# Nanobody substitutions against a type II secretion protein

The target was type II secretion system protein M subtype b from Desulfosoma caldarium, possibly a single domain of it.

Target sequence: MGVWGRRTRRWTAIAVLATGLWVVWYMVQCAPKMEAASSAEASVNLQKTKQDKLRRQIAKIREDLSHQGQLAEELGRVEQLLLEAKSLDDAASKMQQRLQESFEKAGLQVQAYNVLNPTAWEEIPMAQVEFRLSANPSALAELLKVLEEDEKLIRVESLSVVYRPAKDFPLFVTLRVGTLFVDTTSLKTVLNQASQN

Starting nanobody (VHH) sequence: QVQLVESGGGSAQPGGSLRLSCAVSGSEFKIKSMGWFRQAPGKQRELVARIRFEGGTKNYADSVKGRFTISRDNGWNTVYLQSNSLKPEDSAVYYCNVQAKEKNSRMYELYWGQGTQVTVSS

Co-folded model of the target and the binder:
Amino acid sequence: MGVWGRRTRRWTAIAVLATGLWVVWYMVQCAPKMEAASSAEASVNLQKTKQDKLRRQIAKIREDLSHQGQLAEELGRVEQLLLEAKSLDDAASKMQQRLQESFEKAGLQVQAYNVLNPTAWEEIPMAQVEFRLSANPSALAELLKVLEEDEKLIRVESLSVVYRPAKDFPLFVTLRVGTLFVDTTSLKTVLNQASQN
Amino acid sequence: QVQLVESGGGSAQPGGSLRLSCAVSGSEFKIKSMGWFRQAPGKQRELVARIRFEGGTKNYADSVKGRFTISRDNGWNTVYLQSNSLKPEDSAVYYCNVQAKEKNSRMYELYWGQGTQVTVSS
């Protein structure tokens, strides 16, 4: 005796099919938003590239500290990549000044900046600054070029671009950047003493 | 709350001079830098000169180096742009810019003046 279940099984089968079709339709509706977000992910890939470069350089520094005769030259290379700074606050100030000058030359409008609380990257202190910029599309392309071509190690923590209709500068950019702070004076003293021995 | 008063714009002959002045008023601000930008019709706003209050460092656009001088009045929040050897290409609206932080804020913001017209007749 299973007669009472036949209508119920048809309704459950219809519900499963409808749910499955609705899930497929929902996934189709989300696909354009996922593809539309791909341009925002290009900025994340730039950030990852800078982050990976920085990680490799830190690992090289650690390895070279174990090799007495070669460390002074590698320290000099690291120092060229770091902003000369006396403290985390000084590092933030110098990074802010350097980048603001570059952004203004590139045609971006620097609307505001904020010195954020420091953080750490791989146990090394990192100063952070957040910029609020206004740009047109060509200036946004120059922003990406400035960030990639900077000789100093400046990590892009986040990049957000919002379009709002405006005559001259329709792109509102929020950019968070960081730079490492390392007291190389103490490291140089230790390495110079070791090389003399 | 930050108030900017610009003055000194107007017309000049080629080779002439103008002195632009910008005074910042209001209470409870820390000024990081002041500067001048300009915008000609159909062009983007560009930096002309900036002076940082700490250390007195000055930056100039390449197009005005040697002709324009930015300076600050000691003890006052006033900057000047002495614009010499003016060219027709210098004709633009000149905007004063202040980068400052309010007392209870952690954010430095840029404040803009209303703009003053500089016209160098041919």
């Amino acid at each position: 005796m299973g007669v009472w279940g036949r209508r119920t099984r048809r309704w459950t089968a219809i519900a499963v099919l409808a749910t499955g079709l609705w899930v497929v339709w929902y996934m189709v509706q989300c696909a354009p938003k996922m593809e539309a977000a791909s341009s925002a992910e290009a900025s994340v890939n730039l950030q990852k590239t800078k982050q990976d470069k920085l990680r490799r350089q830190i690992a090289k520094i650690r390895e070279d500290l174990s090799h007495q005769g070669q460390l002074a030259e590698e320290l000099g290379r690291v120092e060229q990549l770091l902003l000369e700074a006396k403290s985390l606050d000084d590092a933030a100030s110098k990074m802010q000044q350097r980048l603001q000058e570059s952004f203004e030359k590139a045609g971006l409008q620097v609307q505001a900046y904020n010195v954020l609380n420091p953080t750490a990257w791989e146990e090394i202190p990192m100063a952070q600054v957040e910029f609020r910029l206004s740009a047109n599309p060509s200036a946004l392309a120059e922003l990406l070029k400035v960030l990639e071509e900077d000789e100093k190690l400046i990590r892009v923590e986040s990049l957000s671009v919002v379009y709002r209709p405006a005559k001259d500068f329709p792109l509102f950019v929020t950019l968070r950047v960081g730079t490492l702070f390392v007291d190389t004076t103490s490291l140089k003293t230790v390495l110079n003493q070791a090389s003399q021995n | 709350q930050v108030q900017l008063v610009e003055s000194g714009g107007g017309s000049a002959q080629p080779g002439g001079s103008l002195r632009l002045s910008c005074a910042v008023s209001g209470s409870e601000f820390k000024i990081k830098s002041m500067g001048w930008f300009r915008q000609a019709p159909g062009k983007q706003r560009e930096l002309v000169a900036r002076i940082r209050f700490e250390g007195g460092t000055k930056n100039y656009a390449d197009s005005v180096k040697g002709r324009f001088t930015i300076s600050r009045d000691n003890g006052w929040n006033t900057v000047y742009l002495q614009s010499n050897s003016l060219k027709p290409e210098d004709s633009a609206v000149y905007y004063c810019n202040v980068q400052a932080k309010e007392k209870n804020s952690r954010m430095y913001e840029l404040y803009w003046g209303q703009g003053t017209q500089v016209t160098v007749s041919s």

The site combined a helical surface of the target, bearing Gln97, Gln100, Glu101 and Glu104, with a strand running from Val110 to Val115. Initially, the binder's CDR2 made polar contacts with the helix, while CDR3 paired with the strand through backbone hydrogen bonds. Numbering is sequential along each chain and follows no antibody scheme.

All structures were computed, and every effect on binding reflects a prediction model's assessment of the interface, not a measurement. Each candidate was built from and compared with the best design so far, called the reference.

## 1. Arg50Ser, Asn59Val and Tyr108Phe

Combining Arg50Ser and Asn59Val in CDR2 with Tyr108Phe in CDR3 lowered predicted affinity. In the starting design, Arg50 formed a salt bridge with target Glu104, Asn59 hydrogen-bonded to target Glu101, and Tyr108 paired with target Tyr113. The candidate could not be placed reliably, so loss of the polar helix contacts was only a possible cause. The reference was unchanged.

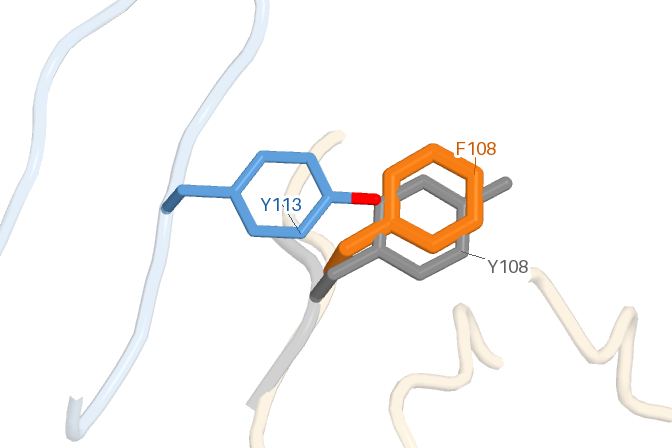
Binder Tyr108Phe beside target Tyr113, with the old side chain in gray, the new one in orange and the target in blue. The close-ups each come from a single predicted structure, whose polar contacts are dashed; the text follows the consensus of the predictions, so the two can differ.

## 2. Lys30Thr and Lys32Asp

With Lys30Thr and Lys32Asp in CDR1, computed binding went up sharply. Lys32 had only grazed target Ser93, Gln96 and Tyr113, whereas Asp32 lay against Tyr113 and hydrogen-bonded to it, as suits a carboxylate near a tyrosine hydroxyl. Binder Arg52 also gained a hydrogen bond to target Gln96, while Asn59 lost its bond to Glu101. Position 30 made no lasting contact in either form, which suggests that Asp32 mattered more, although neither substitution was isolated. Both were carried forward.

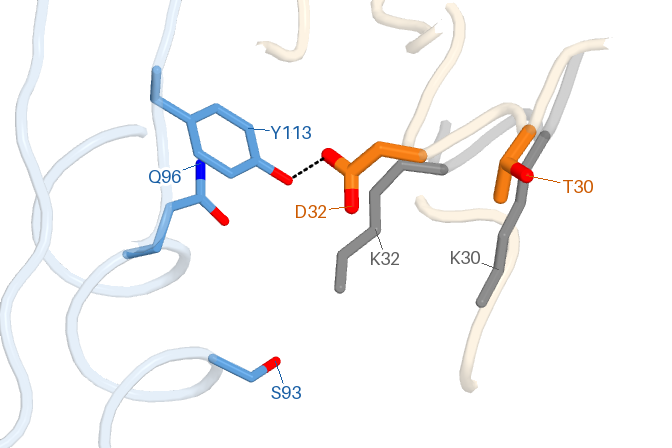
Binder Lys32Asp and Lys30Thr with target Ser93, Gln96 and Tyr113.

## 3. Arg50Lys, Asn59Thr and Tyr108Phe

The candidate carrying Arg50Lys, Asn59Thr and Tyr108Phe ranked lower and was discarded. Lys50 lacked the salt bridge to target Glu104, and Thr59 lost contact with target Glu101. Phe108 preserved the pairing with target Tyr113, so the CDR2 substitutions were the likelier cause.

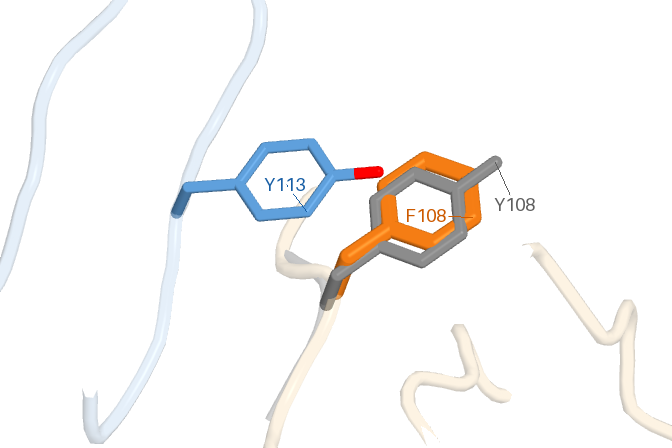
Binder Tyr108Phe beside target Tyr113.

## 4. Arg50Asp

On its own, Arg50Asp gave much lower predicted affinity and was rejected. It put a negative charge where arginine had paired with target Glu104. Repulsion was plausible in this background, but the candidate had no reliable binding geometry to confirm it.

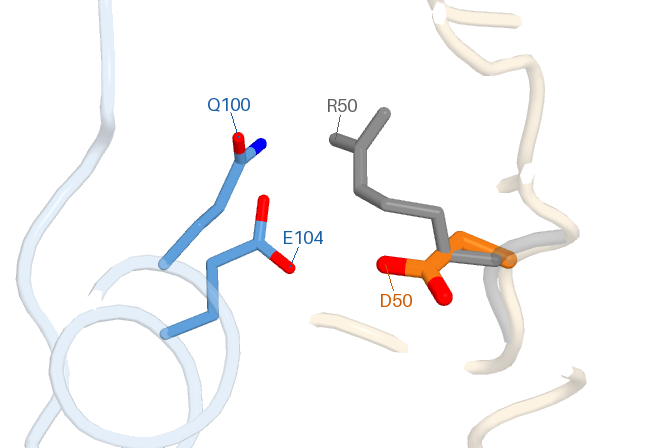
Binder Arg50Asp, laid onto the earlier design's pose, with target Gln100 and Glu104.

## 5. Met107Trp

Met107Trp in CDR3 outperformed the reference in silico and was adopted. Methionine had rested on target Ala112, Tyr113 and Asn114. Tryptophan kept these contacts and also reached Glu130 and Arg132. Its broad indole ring probably covered the strand surface more fully, outweighing a lost hydrogen bond from binder Arg106 to the backbone of target Val115.

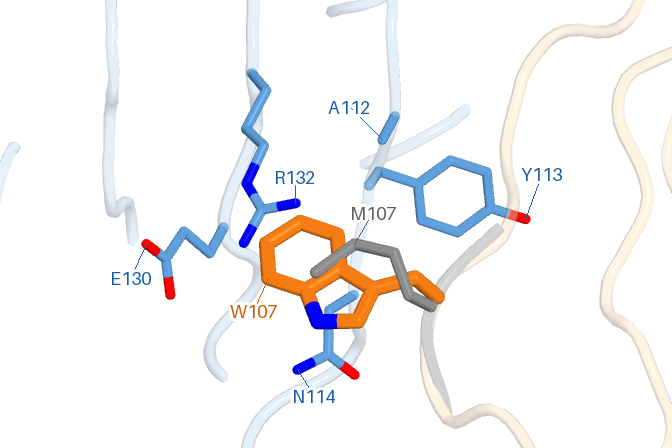
Binder Met107Trp with target Ala112, Tyr113, Asn114, Glu130 and Arg132.

## 6. Trp107Asp

Computed binding went down steeply with Trp107Asp. Aspartate hydrogen-bonded to target Asn114 and formed a salt bridge with Arg132, but the ring's wider packing disappeared and the binder shifted. Exposed polar pairs compete with water and apparently could not replace that coverage, so Trp107 stayed.

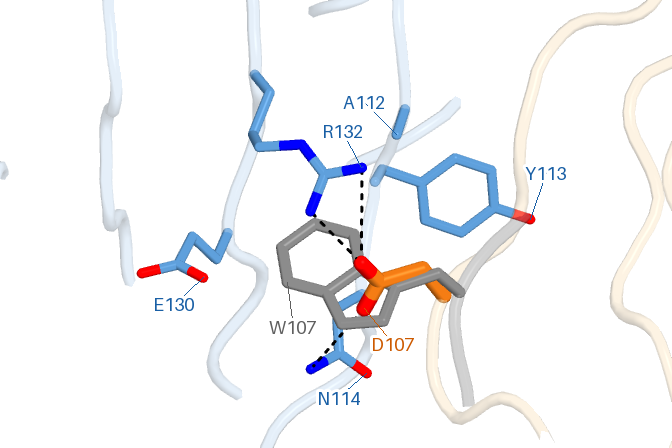
Binder Trp107Asp with target Ala112, Tyr113, Asn114, Glu130 and Arg132.

## 7. Arg50Asp alongside Trp107

Arg50Asp, now in a binder containing Trp107, ranked about level with the reference and was not kept. Asp50 lost the salt bridge to target Glu104, but the binder moved and its framework Arg45 took over that pairing, while Gln44 met target Lys105 and Gly107. This rearrangement may explain why the penalty seen in candidate 4 did not recur.

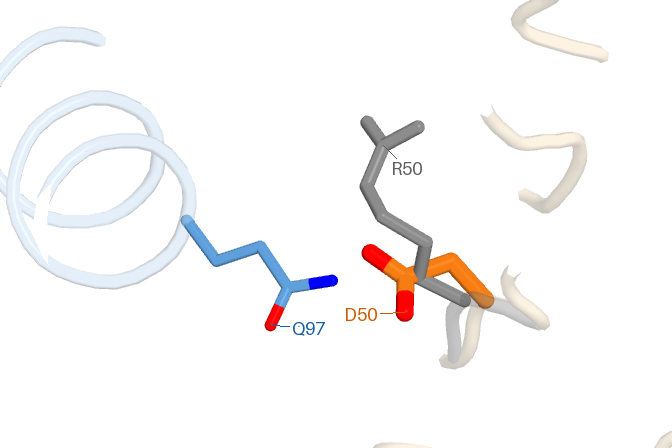
Binder Arg50Asp near target Gln97, with the old binder laid onto the new pose.

## 8. Asp32Glu

Asp32Glu was expected to hurt binding and was dropped. Glutamate kept the charge but lost the hydrogen bond to target Tyr113, only brushing that residue, Gln96 and Gln97. The extra methylene probably put the carboxylate out of position.

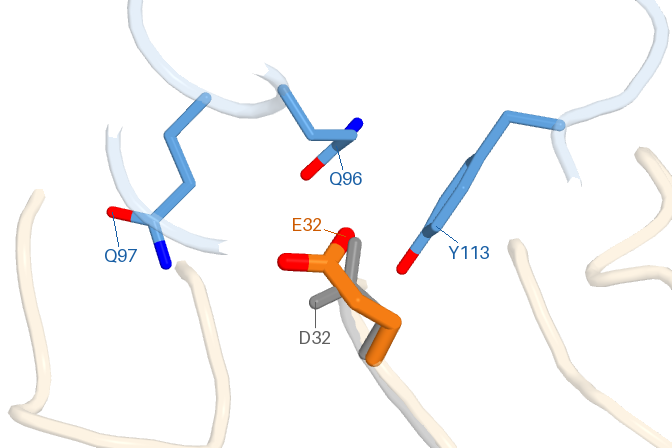
Binder Asp32Glu with target Gln96, Gln97 and Tyr113.

## 9. Arg50Lys

Predicted affinity was lower with Arg50Lys alone. Lysine maintained the salt bridge to target Glu104 but no longer packed against it. Arginine's flat guanidinium group thus seemed to contribute shape as well as charge, and Arg50 was retained.

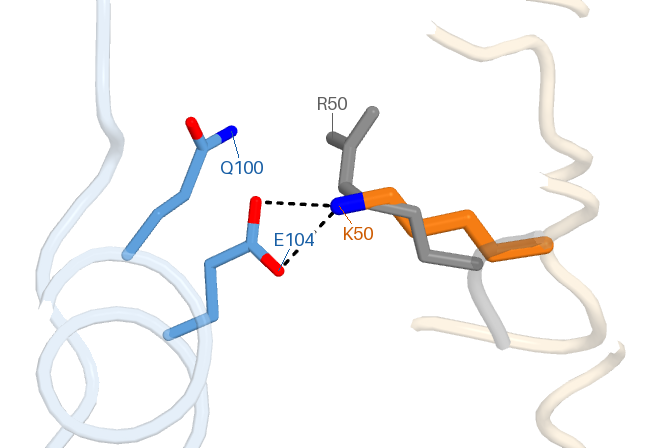
Binder Arg50Lys with target Gln100 and Glu104.

## 10. Trp107Gln

Trp107Gln underperformed in silico and was set aside. Glutamine contacted target Ala112 and Asn114 but gave up Tyr113, Glu130 and Arg132. New contacts from binder Arg106 to target Val115, Leu116 and Asn117 apparently did not compensate, again suggesting that this surface favored a large ring.

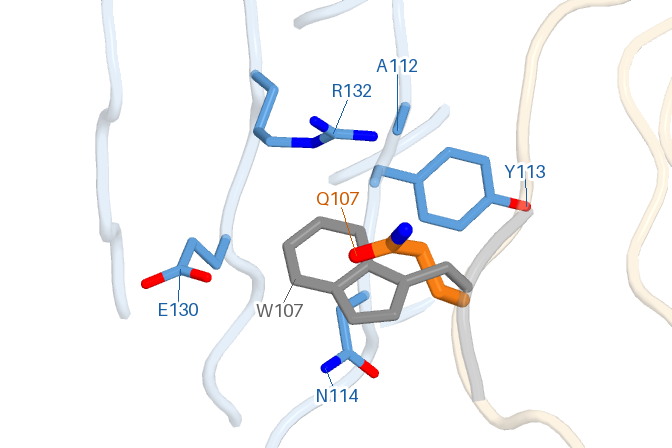
Binder Trp107Gln with target Ala112, Tyr113, Asn114, Glu130 and Arg132.

## 11. Asp32Leu, Gln99Leu and Tyr108Leu

Together, Asp32Leu, Gln99Leu and Tyr108Leu ranked far lower, and none was kept. Leucine side chains cannot form hydrogen bonds, so those from Asp32 to target Tyr113 and from Gln99 in CDR3 to target Gln100 vanished. Leu108 preserved its backbone pairing, but the binder shifted and Arg50 lost its salt bridge to target Glu104. The combined polar losses probably contributed, though no single substitution could be blamed.

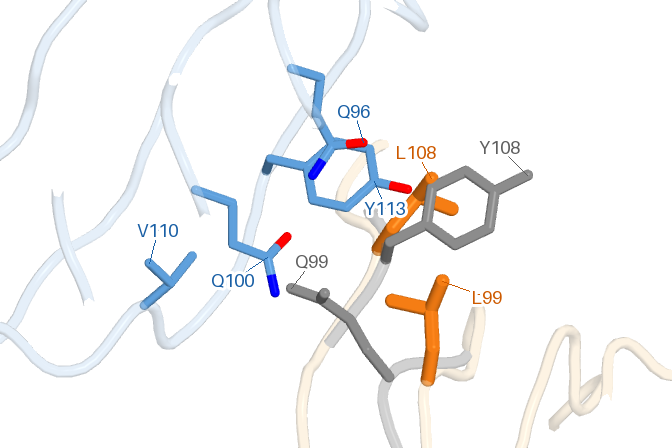
Binder Tyr108Leu and Gln99Leu with target Gln96, Gln100, Val110 and Tyr113.

## 12. Gln99Thr

Gln99Thr left computed binding essentially unchanged and was not adopted. In a shifted pose, threonine still lay against target Tyr113 but made no hydrogen bond to Gln100. That bond appeared dispensable, or was offset by a new contact between binder Leu110 and target Val110.

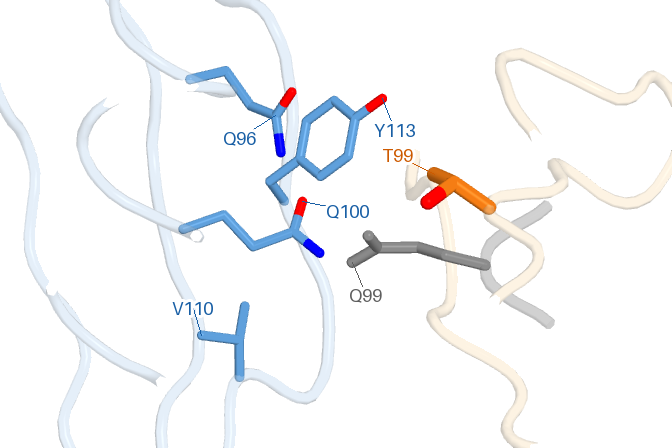
Binder Gln99Thr with target Gln96, Gln100, Val110 and Tyr113.

## 13. Arg52Tyr

Arg52Tyr in CDR2 was expected to help binding and entered the reference. Arginine had hydrogen-bonded to target Gln96 and Gln100 and rested against Gln97, whereas tyrosine kept only the Gln97 contact. A less flexible, uncharged side chain may cost less to bury, but the contacts alone did not explain the gain.

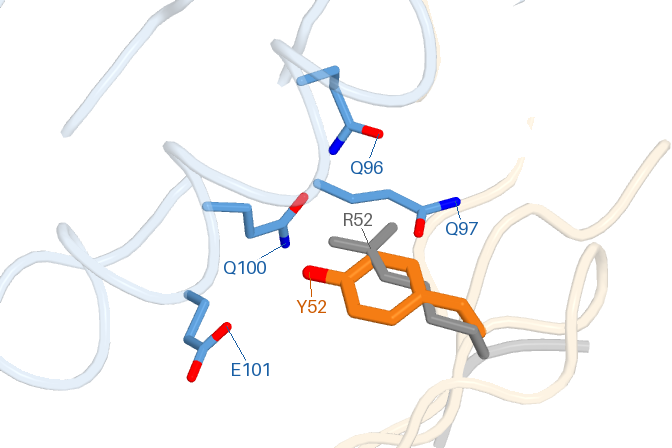
Binder Arg52Tyr with target Gln96, Gln97, Gln100 and Glu101.

## 14. Glu54Phe and Trp107Pro

Pairing Glu54Phe in CDR2 with Trp107Pro greatly lowered predicted affinity, and the reference stood. Position 54 remained at the fringe of target Gln97, while proline only skimmed target Tyr113 and Asn114. Loss of the tryptophan packing was the likelier cause, perhaps compounded by proline restricting the backbone beside the strand pairing.

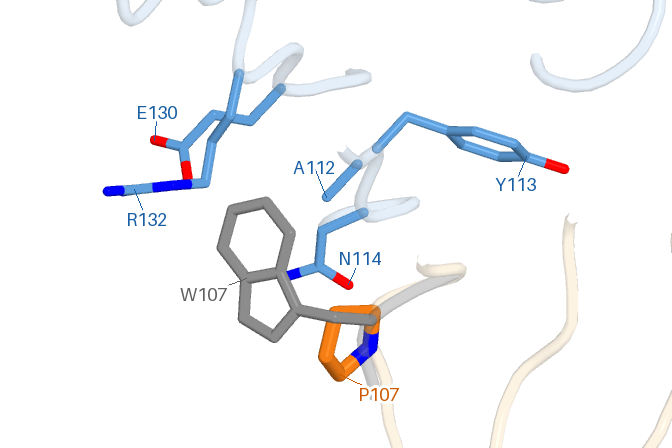
Binder Trp107Pro with target Ala112, Tyr113, Asn114, Glu130 and Arg132.

## 15. Gly56Asp

Gly56Asp in CDR2 performed on a par with the reference in silico and was not retained. Neither residue engaged the target consistently. Nearby, binder Glu54 gained a hydrogen bond to target Ser93 but approached the similarly charged Asp90, and these effects may have cancelled.

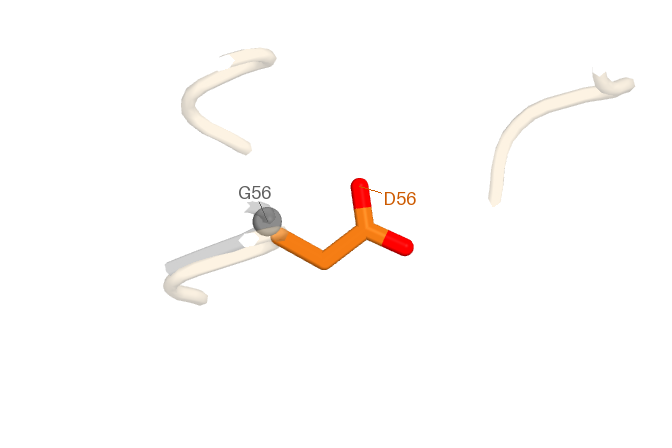
Binder Gly56Asp, with no target residue close enough to be drawn.

## 16. Glu54Lys, Gly55Asp and Leu110Asn

Computed binding went up with Glu54Lys, Gly55Asp and Leu110Asn, and all three were carried forward. Unlike the peripheral glutamate, Lys54 formed a salt bridge with target Asp89 and hydrogen-bonded to its backbone and to Ser93, a plausible match for this acidic stretch of helix. Asp55 made only marginal contact with target Gln97.

In CDR3, Leu110 had paired with target Gln111, while Asn110 hydrogen-bonded to the backbone of both Val110 and Gln111 of the target. Binder Tyr52 also gained a hydrogen bond to target Gln100. The contributions of the three substitutions could not be separated.

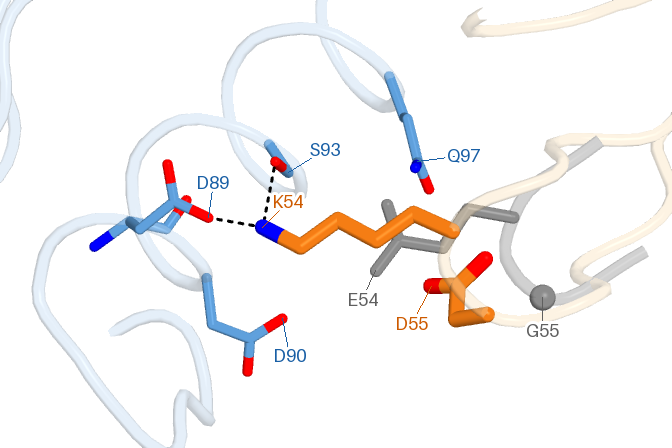
Binder Glu54Lys and Gly55Asp with target Asp89, Asp90, Ser93 and Gln97.

## 17. Tyr52Phe and Asp55Gly

Tyr52Phe with Asp55Gly left predicted affinity about the same, and the reference was kept. Phenylalanine stayed against target Gln97 without hydrogen-bonding to Gln100, and Gly55 made no stable contact. Binder Thr57 and the Lys54 backbone gained hydrogen bonds to target Gln97. The tyrosine hydroxyl and Asp55 therefore seemed dispensable, at least when removed together.

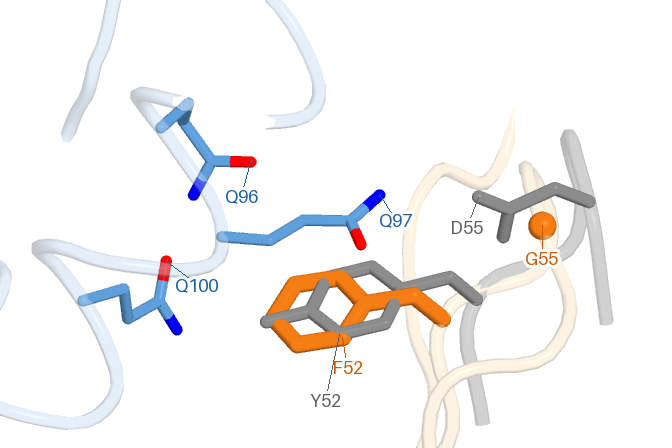
Binder Tyr52Phe and Asp55Gly with target Gln96, Gln97 and Gln100.

## Final design and target preferences

Candidate 16 was the best overall, ranking far higher than the start, with a confidently predicted interface. It carried Lys30Thr, Lys32Asp, Arg52Tyr, Glu54Lys, Gly55Asp, Met107Trp and Leu110Asn.

Final sequence: QVQLVESGGGSAQPGGSLRLSCAVSGSEFTIDSMGWFRQAPGKQRELVARIYFKDGTKNYADSVKGRFTISRDNGWNTVYLQSNSLKPEDSAVYYCNVQAKEKNSRWYENYWGQGTQVTVSS

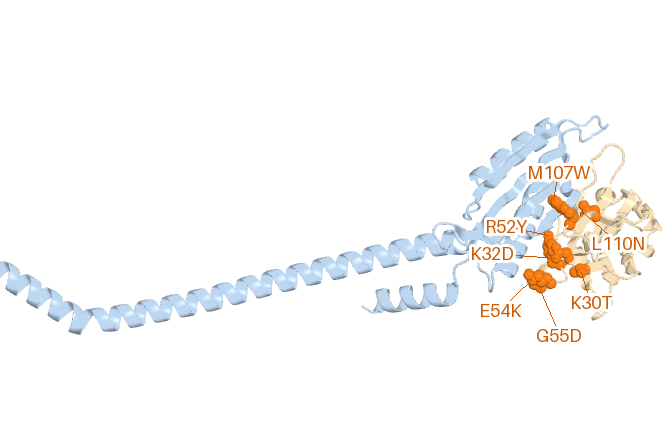
The final complex, with the target in pale blue, the binder in pale orange and side chains differing from the start as orange spheres.

Along the target's strands, the predictions favored tryptophan at binder position 107, covering Ala112, Tyr113, Asn114, Glu130 and Arg132. Binder positions 108 and 110 held the target backbone through hydrogen bonds, and a short aspartate at position 32 suited target Tyr113.

Along the helix, they favored arginine at binder position 50 opposite target Glu104 and an aromatic ring at position 52 against target Gln97. Binder Lys54 opposite target Asp89 was supported only as part of a combination, as was Asn110. Binder positions 56 and 99 tolerated aspartate and threonine, respectively.

The predictions disfavored smaller residues at binder position 107, lengthening Asp32 to glutamate, and replacing several polar interface residues with leucine at once. At position 50, even lysine fell short of arginine, and charge reversal was tolerated only in a pose where another binder arginine reached target Glu104.